A surface crowded with arginine poses a particular chemical problem. Each guanidinium group offers a positive charge, hydrogen-bond donors and a flat face, all on a flexible stalk, and a binder must meet these while competing with water. The site considered here, on the bacteriophage T5 Orf172 DNA-binding domain-containing protein, is such a surface, and the binder is a helical miniprotein of 63 residues.

Target sequence: MSKEQALPGPCTLCGGTVGARGDDSWRCASCGWRYGDVPDADLPLPRIDIVYYIRFDRRVKIGTSRRPRQRLASIRHDELLAFERGGRPVEQQRHREFASVREGGEWFTLTDDLRTHVDALRREGEPWLLYGRWLSNALRGLDAS

Starting binder sequence: VDYIEIFRNKERVTYAEYQEVLDLILEDLYGKDYEDLSPEEKAELQRMDDELFRIYKEKKAAQ

Modelled complex:
Amino acid sequence: MSKEQALPGPCTLCGGTVGARGDDSWRCASCGWRYGDVPDADLPLPRIDIVYYIRFDRRVKIGTSRRPRQRLASIRHDELLAFERGGRPVEQQRHREFASVREGGEWFTLTDDLRTHVDALRREGEPWLLYGRWLSNALRGLDAS
Amino acid sequence: VDYIEIFRNKERVTYAEYQEVLDLILEDLYGKDYEDLSPEEKAELQRMDDELFRIYKEKKAAQ
Repeated sequence: MSKEQALPGPCTLCGGTVGARGDDSWRCASCGWRYGDVPDADLPLPRIDIVYYIRFDRRVKIGTSRRPRQRLASIRHDELLAFERGGRPVEQQRHREFASVREGGEWFTLTDDLRTHVDALRREGEPWLLYGRWLSNALRGLDAS
Repeated sequence: VDYIEIFRNKERVTYAEYQEVLDLILEDLYGKDYEDLSPEEKAELQRMDDELFRIYKEKKAAQ
């Protein structure tokens, strides 16, 4: 029973501006966080491992990080294409899947097949909005204890 | 191993080859994921990246 509307203000967790009015509160449509809640400062920040896809020119790096804002700031790139939930095993699977177009290291030619894969990941949402959703879900699990 | 000097001695380079040097440094020199580096190690890696990128740009301009 959710009707998407503007939140009263930006989501505390992800900054999203669209929400759904629930039974007793607003929730962010992007990450599900209850509007107005603050994370418990005494709880550890949950670990969210992701596989990132960043582009420079016509090539894509497929890498993994548990701190993507910090990691991506350290790598020269033109564009963040996508995030995928998962860590080193998922990254290794993708490296094997796209091995035929590897140019060196963790960089791959942006072929139609890789573009299709990226597009599928982006259909679930913009990368940083997805990351916020995964983080919000993890924080709600800790909060529900 | 002097990864920067090896890269400097290449006649032709690609963007992937430049970036691969940084991956080798992480794997061979540090033996760690980026997130496990100390602040000092991150700063050292950044200095290496800056130098590698400068060399990369010089080589691309000459091609």

All structures and outcomes below are computed predictions, not measurements. Each candidate is made from, and compared with, the best design so far, called the template. Substitutions always refer to the binder, which initially meets the target through its second and third helices and the loop between them.

Taken on its own, Glu35Asp is predicted to favor binding, and it enters the template. This loop residue keeps its hydrogen bonds to target Ser65 and the Arg66 backbone, loses contact with Arg67, and adds a further bond to the Arg66 backbone. The shorter side chain probably places its carboxylate better against the target's main chain.

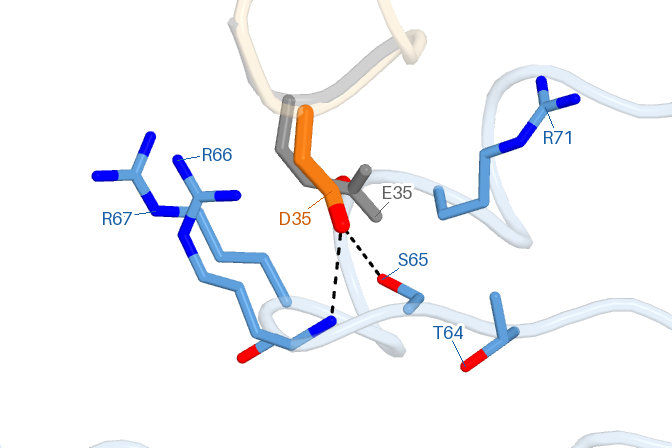
Glu35Asp beside target Ser65, Arg66 and Arg67, with the old side chain gray, the new one orange and target residues blue. Here and below, any dashes link polar atoms that lie close in one sampled model; the description keeps to bonds found in a majority of the models.

The combination of Tyr34Leu, Asp35Glu and Asp36Gln seems to hurt predicted binding severely. In the template these loop residues engage target Arg71, Ser74, Ser65 and Arg66, but the candidate cannot be placed reliably on the target. The loss cannot be assigned to any one substitution.

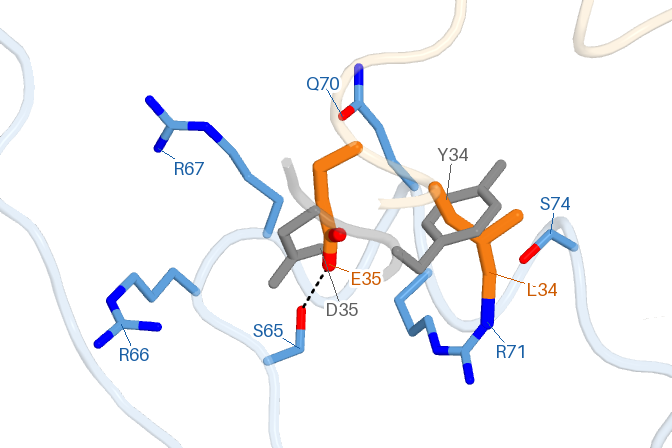
Asp35Glu and Tyr34Leu with target Ser65, Arg66, Arg71 and Ser74.

As far as predicted binding goes, Tyr18Asp is detrimental. From the second helix, the tyrosine hydrogen-bonds to target Arg76, whereas aspartate finds no lasting partner. Binder Tyr15 also loses its bond to the Arg76 backbone, and binder Asp23 its salt bridge to Lys61. A complementary charge presumably helps little without sufficient reach.

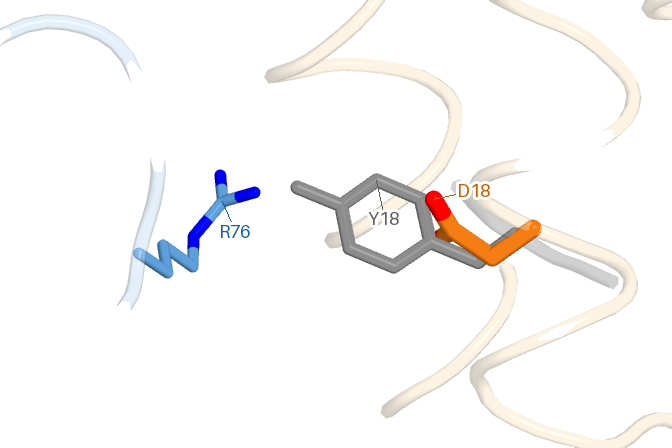
Tyr18Asp beside target Arg76.

By itself, Ala16Val appears to favor modelled binding and is carried forward. Both side chains rest against target Glu103, Gly104 and Trp107, but valine may fill the space more fully. Further along the second helix, binder Glu20 now touches Gly104 and hydrogen-bonds to the Gly105 backbone.

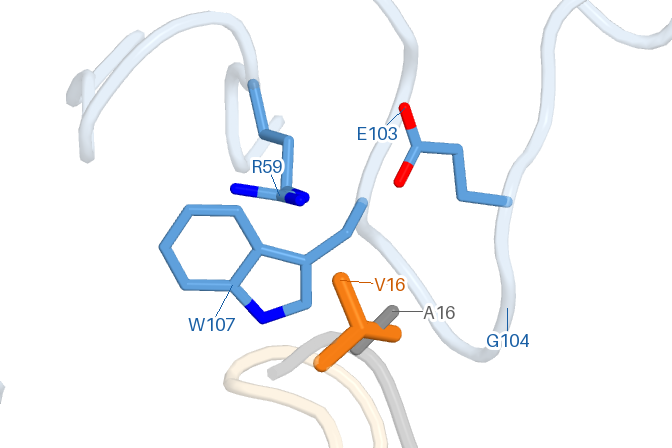
Ala16Val with target Glu103, Gly104 and Trp107.

Lys42Ile, in the third helix, seems not to matter for predicted binding, and the template stands. Isoleucine removes a positive charge near target Arg67, but gives up the hydrogen bond to Gln70 and only grazes that residue, which binder Tyr34 now contacts. These effects may cancel, or may all be small.

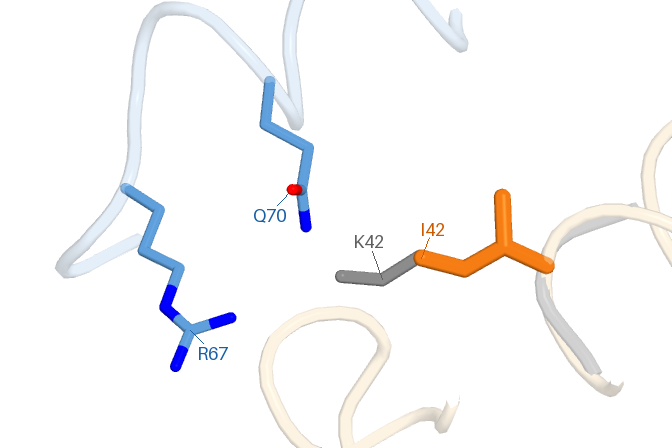
Lys42Ile with target Arg67 and Gln70.

For computed binding, Asp35Asn is strongly detrimental. The amide still hydrogen-bonds to target Ser65 and now touches Arg67, but the contacts with Arg66 vanish, and binder Asp33 switches its salt bridge from Arg88 to Arg66. Since asparagine matches aspartate in size, this position appears to need the carboxylate as well as the short reach.

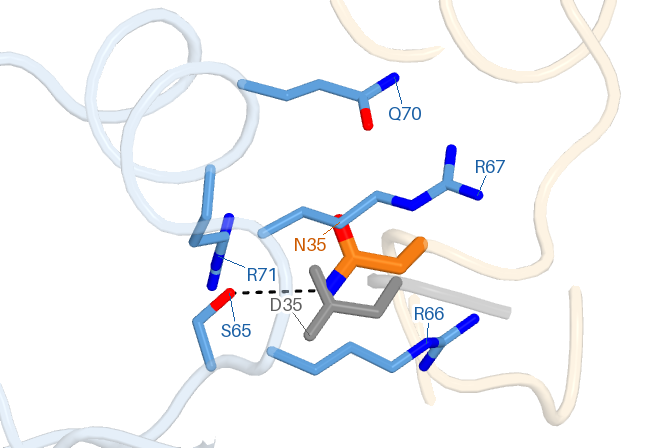
Asp35Asn among target Ser65, Arg66 and Arg67.

Taken on its own, Gln19Tyr is expected to disfavor binding. Glutamine, in the second helix, lies against target Trp107; tyrosine retains this contact, reaches Lys61 and Ile75, and hydrogen-bonds to Arg71. However, the salt bridge from binder Asp23 to Lys61 disappears, suggesting that the ring disturbs more than it contributes.

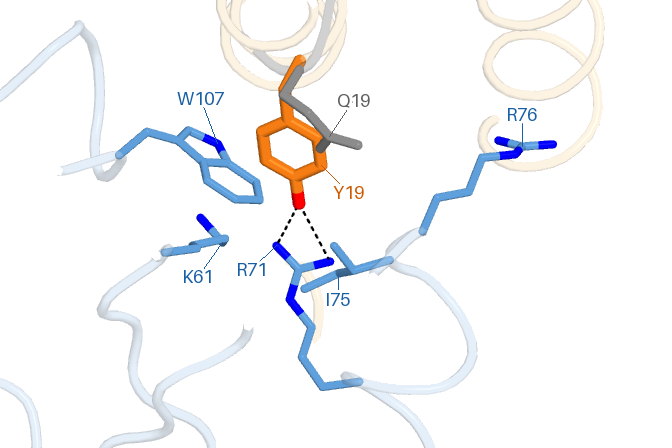
Gln19Tyr among target Lys61, Arg71, Ile75 and Trp107.

Tyr34Trp seems to make little difference to modelled binding and is not retained. The indole preserves the tyrosine's contacts with target Arg71 and Ser74 and extends to Gln70. Either ring can offer arginine a broad aromatic face, which may explain the tolerance.

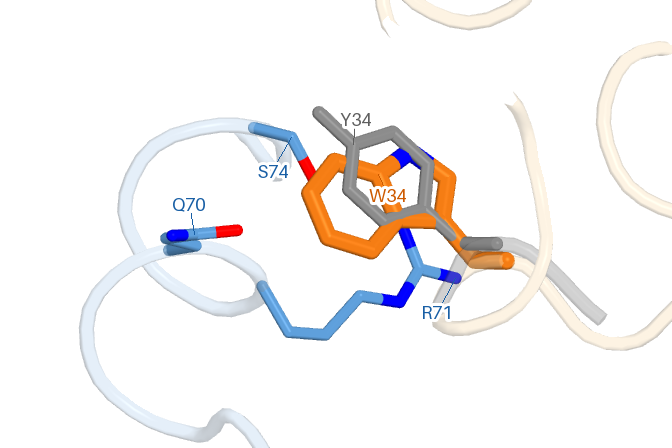
Tyr34Trp with target Gln70, Arg71 and Ser74.

As far as binding goes, Asp36Glu is predicted to be highly detrimental. The loop aspartate forms a salt bridge with target Arg66, while glutamate makes only glancing contact. With the charge unchanged, the likely cause is an extra methylene that carries the carboxylate out of position.

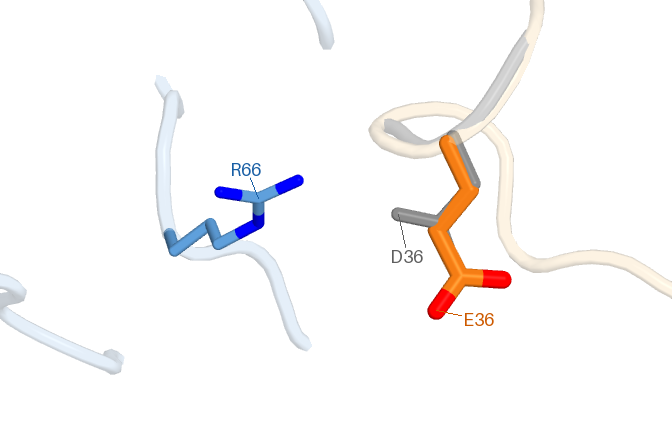
Asp36Glu beside target Arg66.

In isolation, Tyr18Trp appears to disfavor computed binding markedly. Tryptophan leans against target Arg76 without the tyrosine's hydrogen bond, and the bridge from binder Asp23 to Lys61 is again lost. Together with the aspartate result, this suggests that the position depends on a hydroxyl held at the right distance.

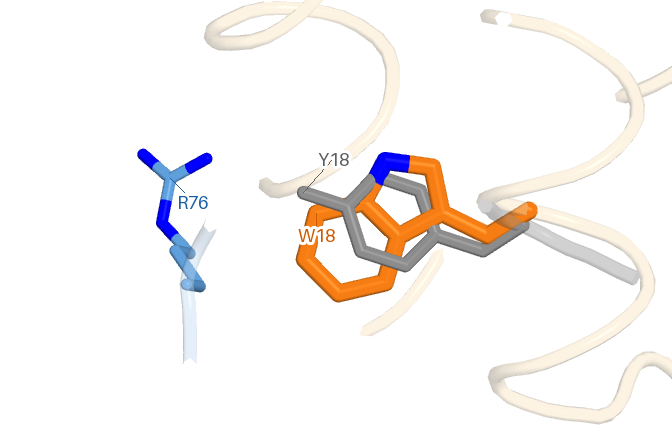
Tyr18Trp beside target Arg76.

Asp50Glu seems to leave predicted binding much as it is, and the template keeps aspartate. The third-helix salt bridge to target Arg76 dwindles to a marginal contact, while binder Tyr18 settles against that arginine. Binder Asp49 still pairs with Arg76, which may make the neighboring bridge dispensable.

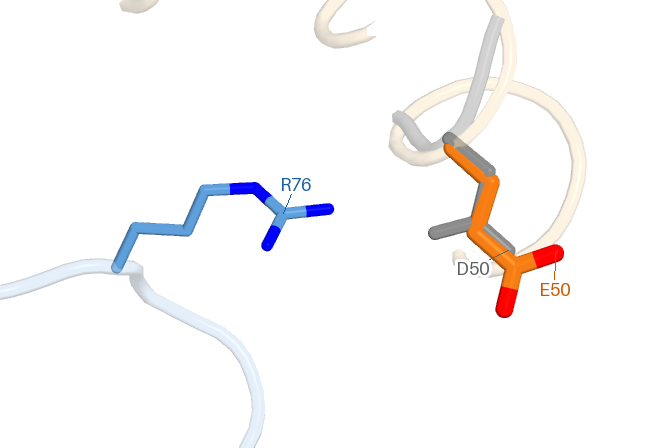
Asp50Glu beside target Arg76.

In terms of modelled binding, Lys42Glu is neutral and is not adopted. Reversing the charge turns an unfavorable approach to target Arg67 into a salt bridge and preserves hydrogen bonding to Gln70, while binder Tyr34 gains a backbone hydrogen bond to Arg67. These contacts do not explain the absence of a benefit.

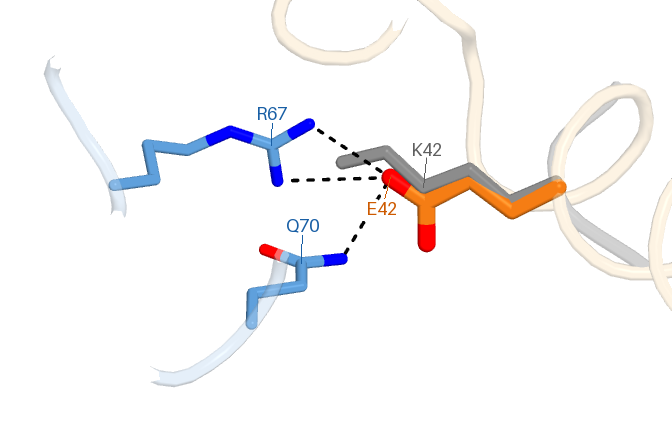
Lys42Glu with target Arg67 and Gln70.

Taken on its own, Phe53Val is predicted to disfavor binding sharply. Both residues touch target Arg76 from the third helix, so the contact partner alone cannot account for the result. Valine may sacrifice a cation–π interaction, or support the helix less well.

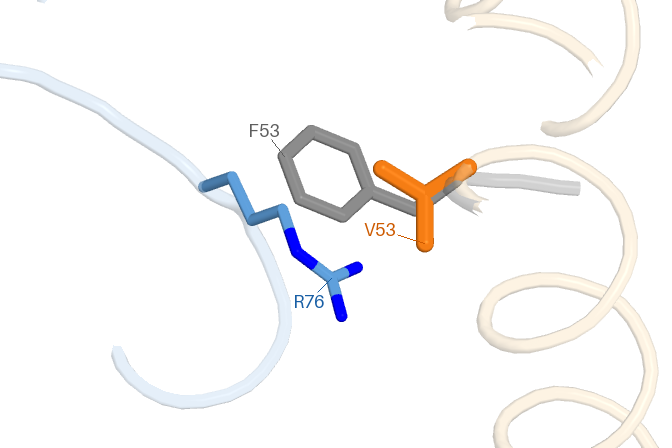
Phe53Val beside target Arg76.

Tyr34Gln seems to hurt computed binding badly. Glutamine still touches target Arg71 and hydrogen-bonds to Ser74, and binder Asp33 and Asp35 gain salt bridges to Arg71. Yet Asp35 loses a main-chain hydrogen bond to Arg66, and binder Asp23 parts from Lys61. Without the ring, the loop apparently settles into a poorer arrangement.

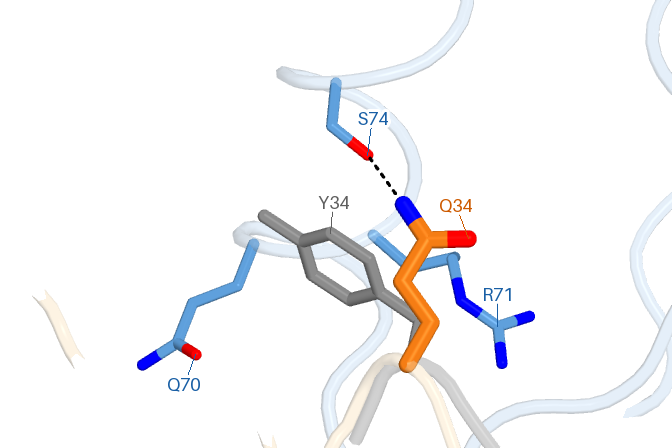
Tyr34Gln with target Gln70, Arg71 and Ser74.

As far as predicted binding goes, the combination of Tyr15Phe, Glu20Met and Asp23Glu is beneficial, and all three second-helix substitutions enter the template. Phe15 stays against target Phe56 and Trp107, and Met20 against Gly104, although their predecessors' hydrogen bonds to the Arg76 and Gly105 backbones are lost. Glu23 maintains the Lys61 salt bridge and, though still near the negative charge of target Glu106, now bonds to its backbone and nestles against it and Gly105. Their individual contributions cannot be separated.

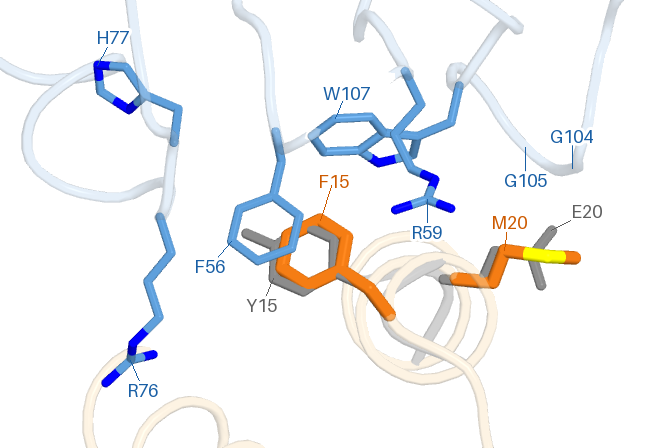
Tyr15Phe and Glu20Met with target Phe56, Arg76, Gly104, Gly105 and Trp107.

Made alone, Tyr34Leu appears to disfavor modelled binding greatly. Leucine keeps target Arg71 but exchanges Ser74 for Ile75. Binder Asp33 and Asp35 again pair with Arg71, while binder Val16 leaves Trp107 and Glu23 loses its hold on Glu106. Hydrophobicity without an aromatic ring seems insufficient here.

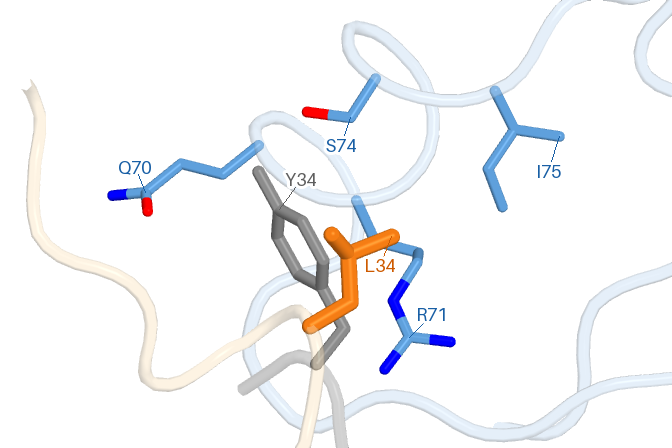
Tyr34Leu with target Arg71, Ser74 and Ile75.

Together, Asp28Ser, Asp33Glu and Tyr34His seem to hurt predicted binding. Position 28, in the second helix, has no persistent target contact either way, and Glu33 preserves the salt bridge to target Arg88. Histidine touches Arg71 but no longer Ser74, and binder Glu23 and Lys42 lose packing against Glu106 and Gln70, respectively. The smaller ring is a plausible cause, although it is not tested alone.

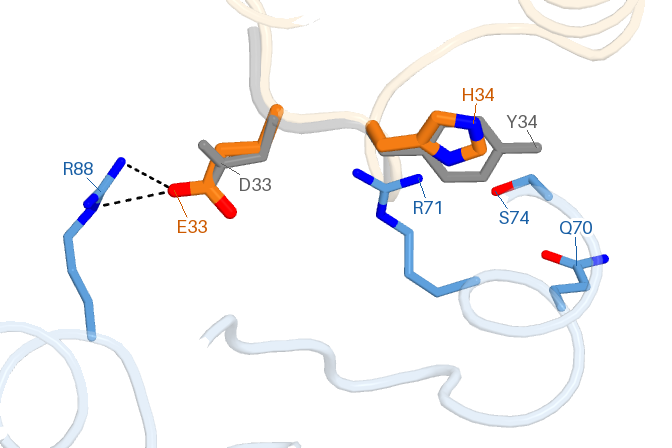
Tyr34His and Asp33Glu with target Arg71, Ser74 and Arg88.

For computed binding, Leu24Ala is neutral, and leucine remains. Neither side chain at this second-helix position makes sustained contact with the target, which probably explains the indifference.

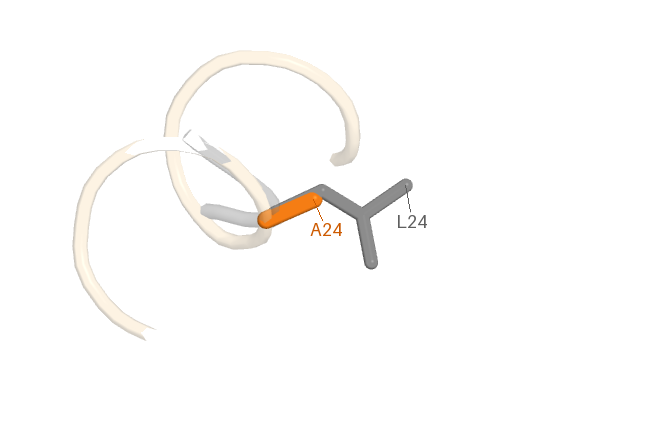
Leu24Ala, with no target residue close enough to be drawn.

The best design overall thus carries Tyr15Phe, Ala16Val, Glu20Met, Asp23Glu and Glu35Asp. It is predicted to bind far better than the starting design, with a confidently modelled interface.

Final binder sequence: VDYIEIFRNKERVTFVEYQMVLELILEDLYGKDYDDLSPEEKAELQRMDDELFRIYKEKKAAQ

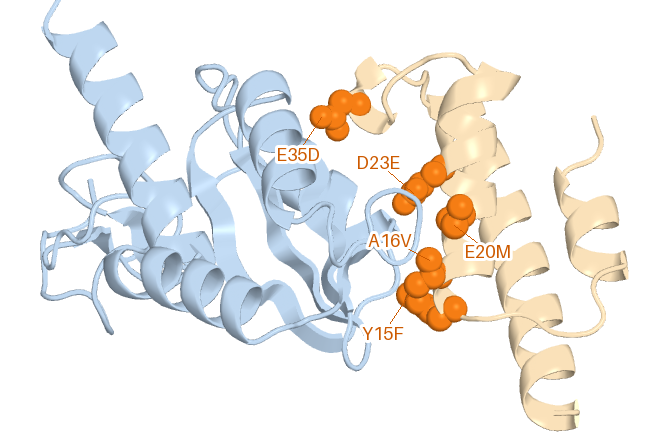
The final complex, with the target pale blue, the binder pale orange and side chains that differ from the start as orange spheres.

For this target, the predictions favor short carboxylates at binder positions 35 and 36, facing Ser65 and Arg66, and a large aromatic ring at 34, against Arg71 and Ser74. Target Arg76 is best served by tyrosine at 18 and phenylalanine at 53, with acidic residues nearby. Around target Trp107 and the adjacent glycine loop, the predictions favor valine at 16 and glutamine at 19, with Phe15, Met20 and Glu23 supported as a group. Positions 24, 42 and 50 tolerate the substitutions tried. The changes to avoid are lengthening the acids at 35 and 36, neutralizing Asp35, replacing the rings at 34 and 53 with small or aliphatic side chains, removing the phenol at 18, and adding one at 19. The bridge from binder position 23 to target Lys61 also seems worth protecting, since it is lost in several candidates predicted to bind less well.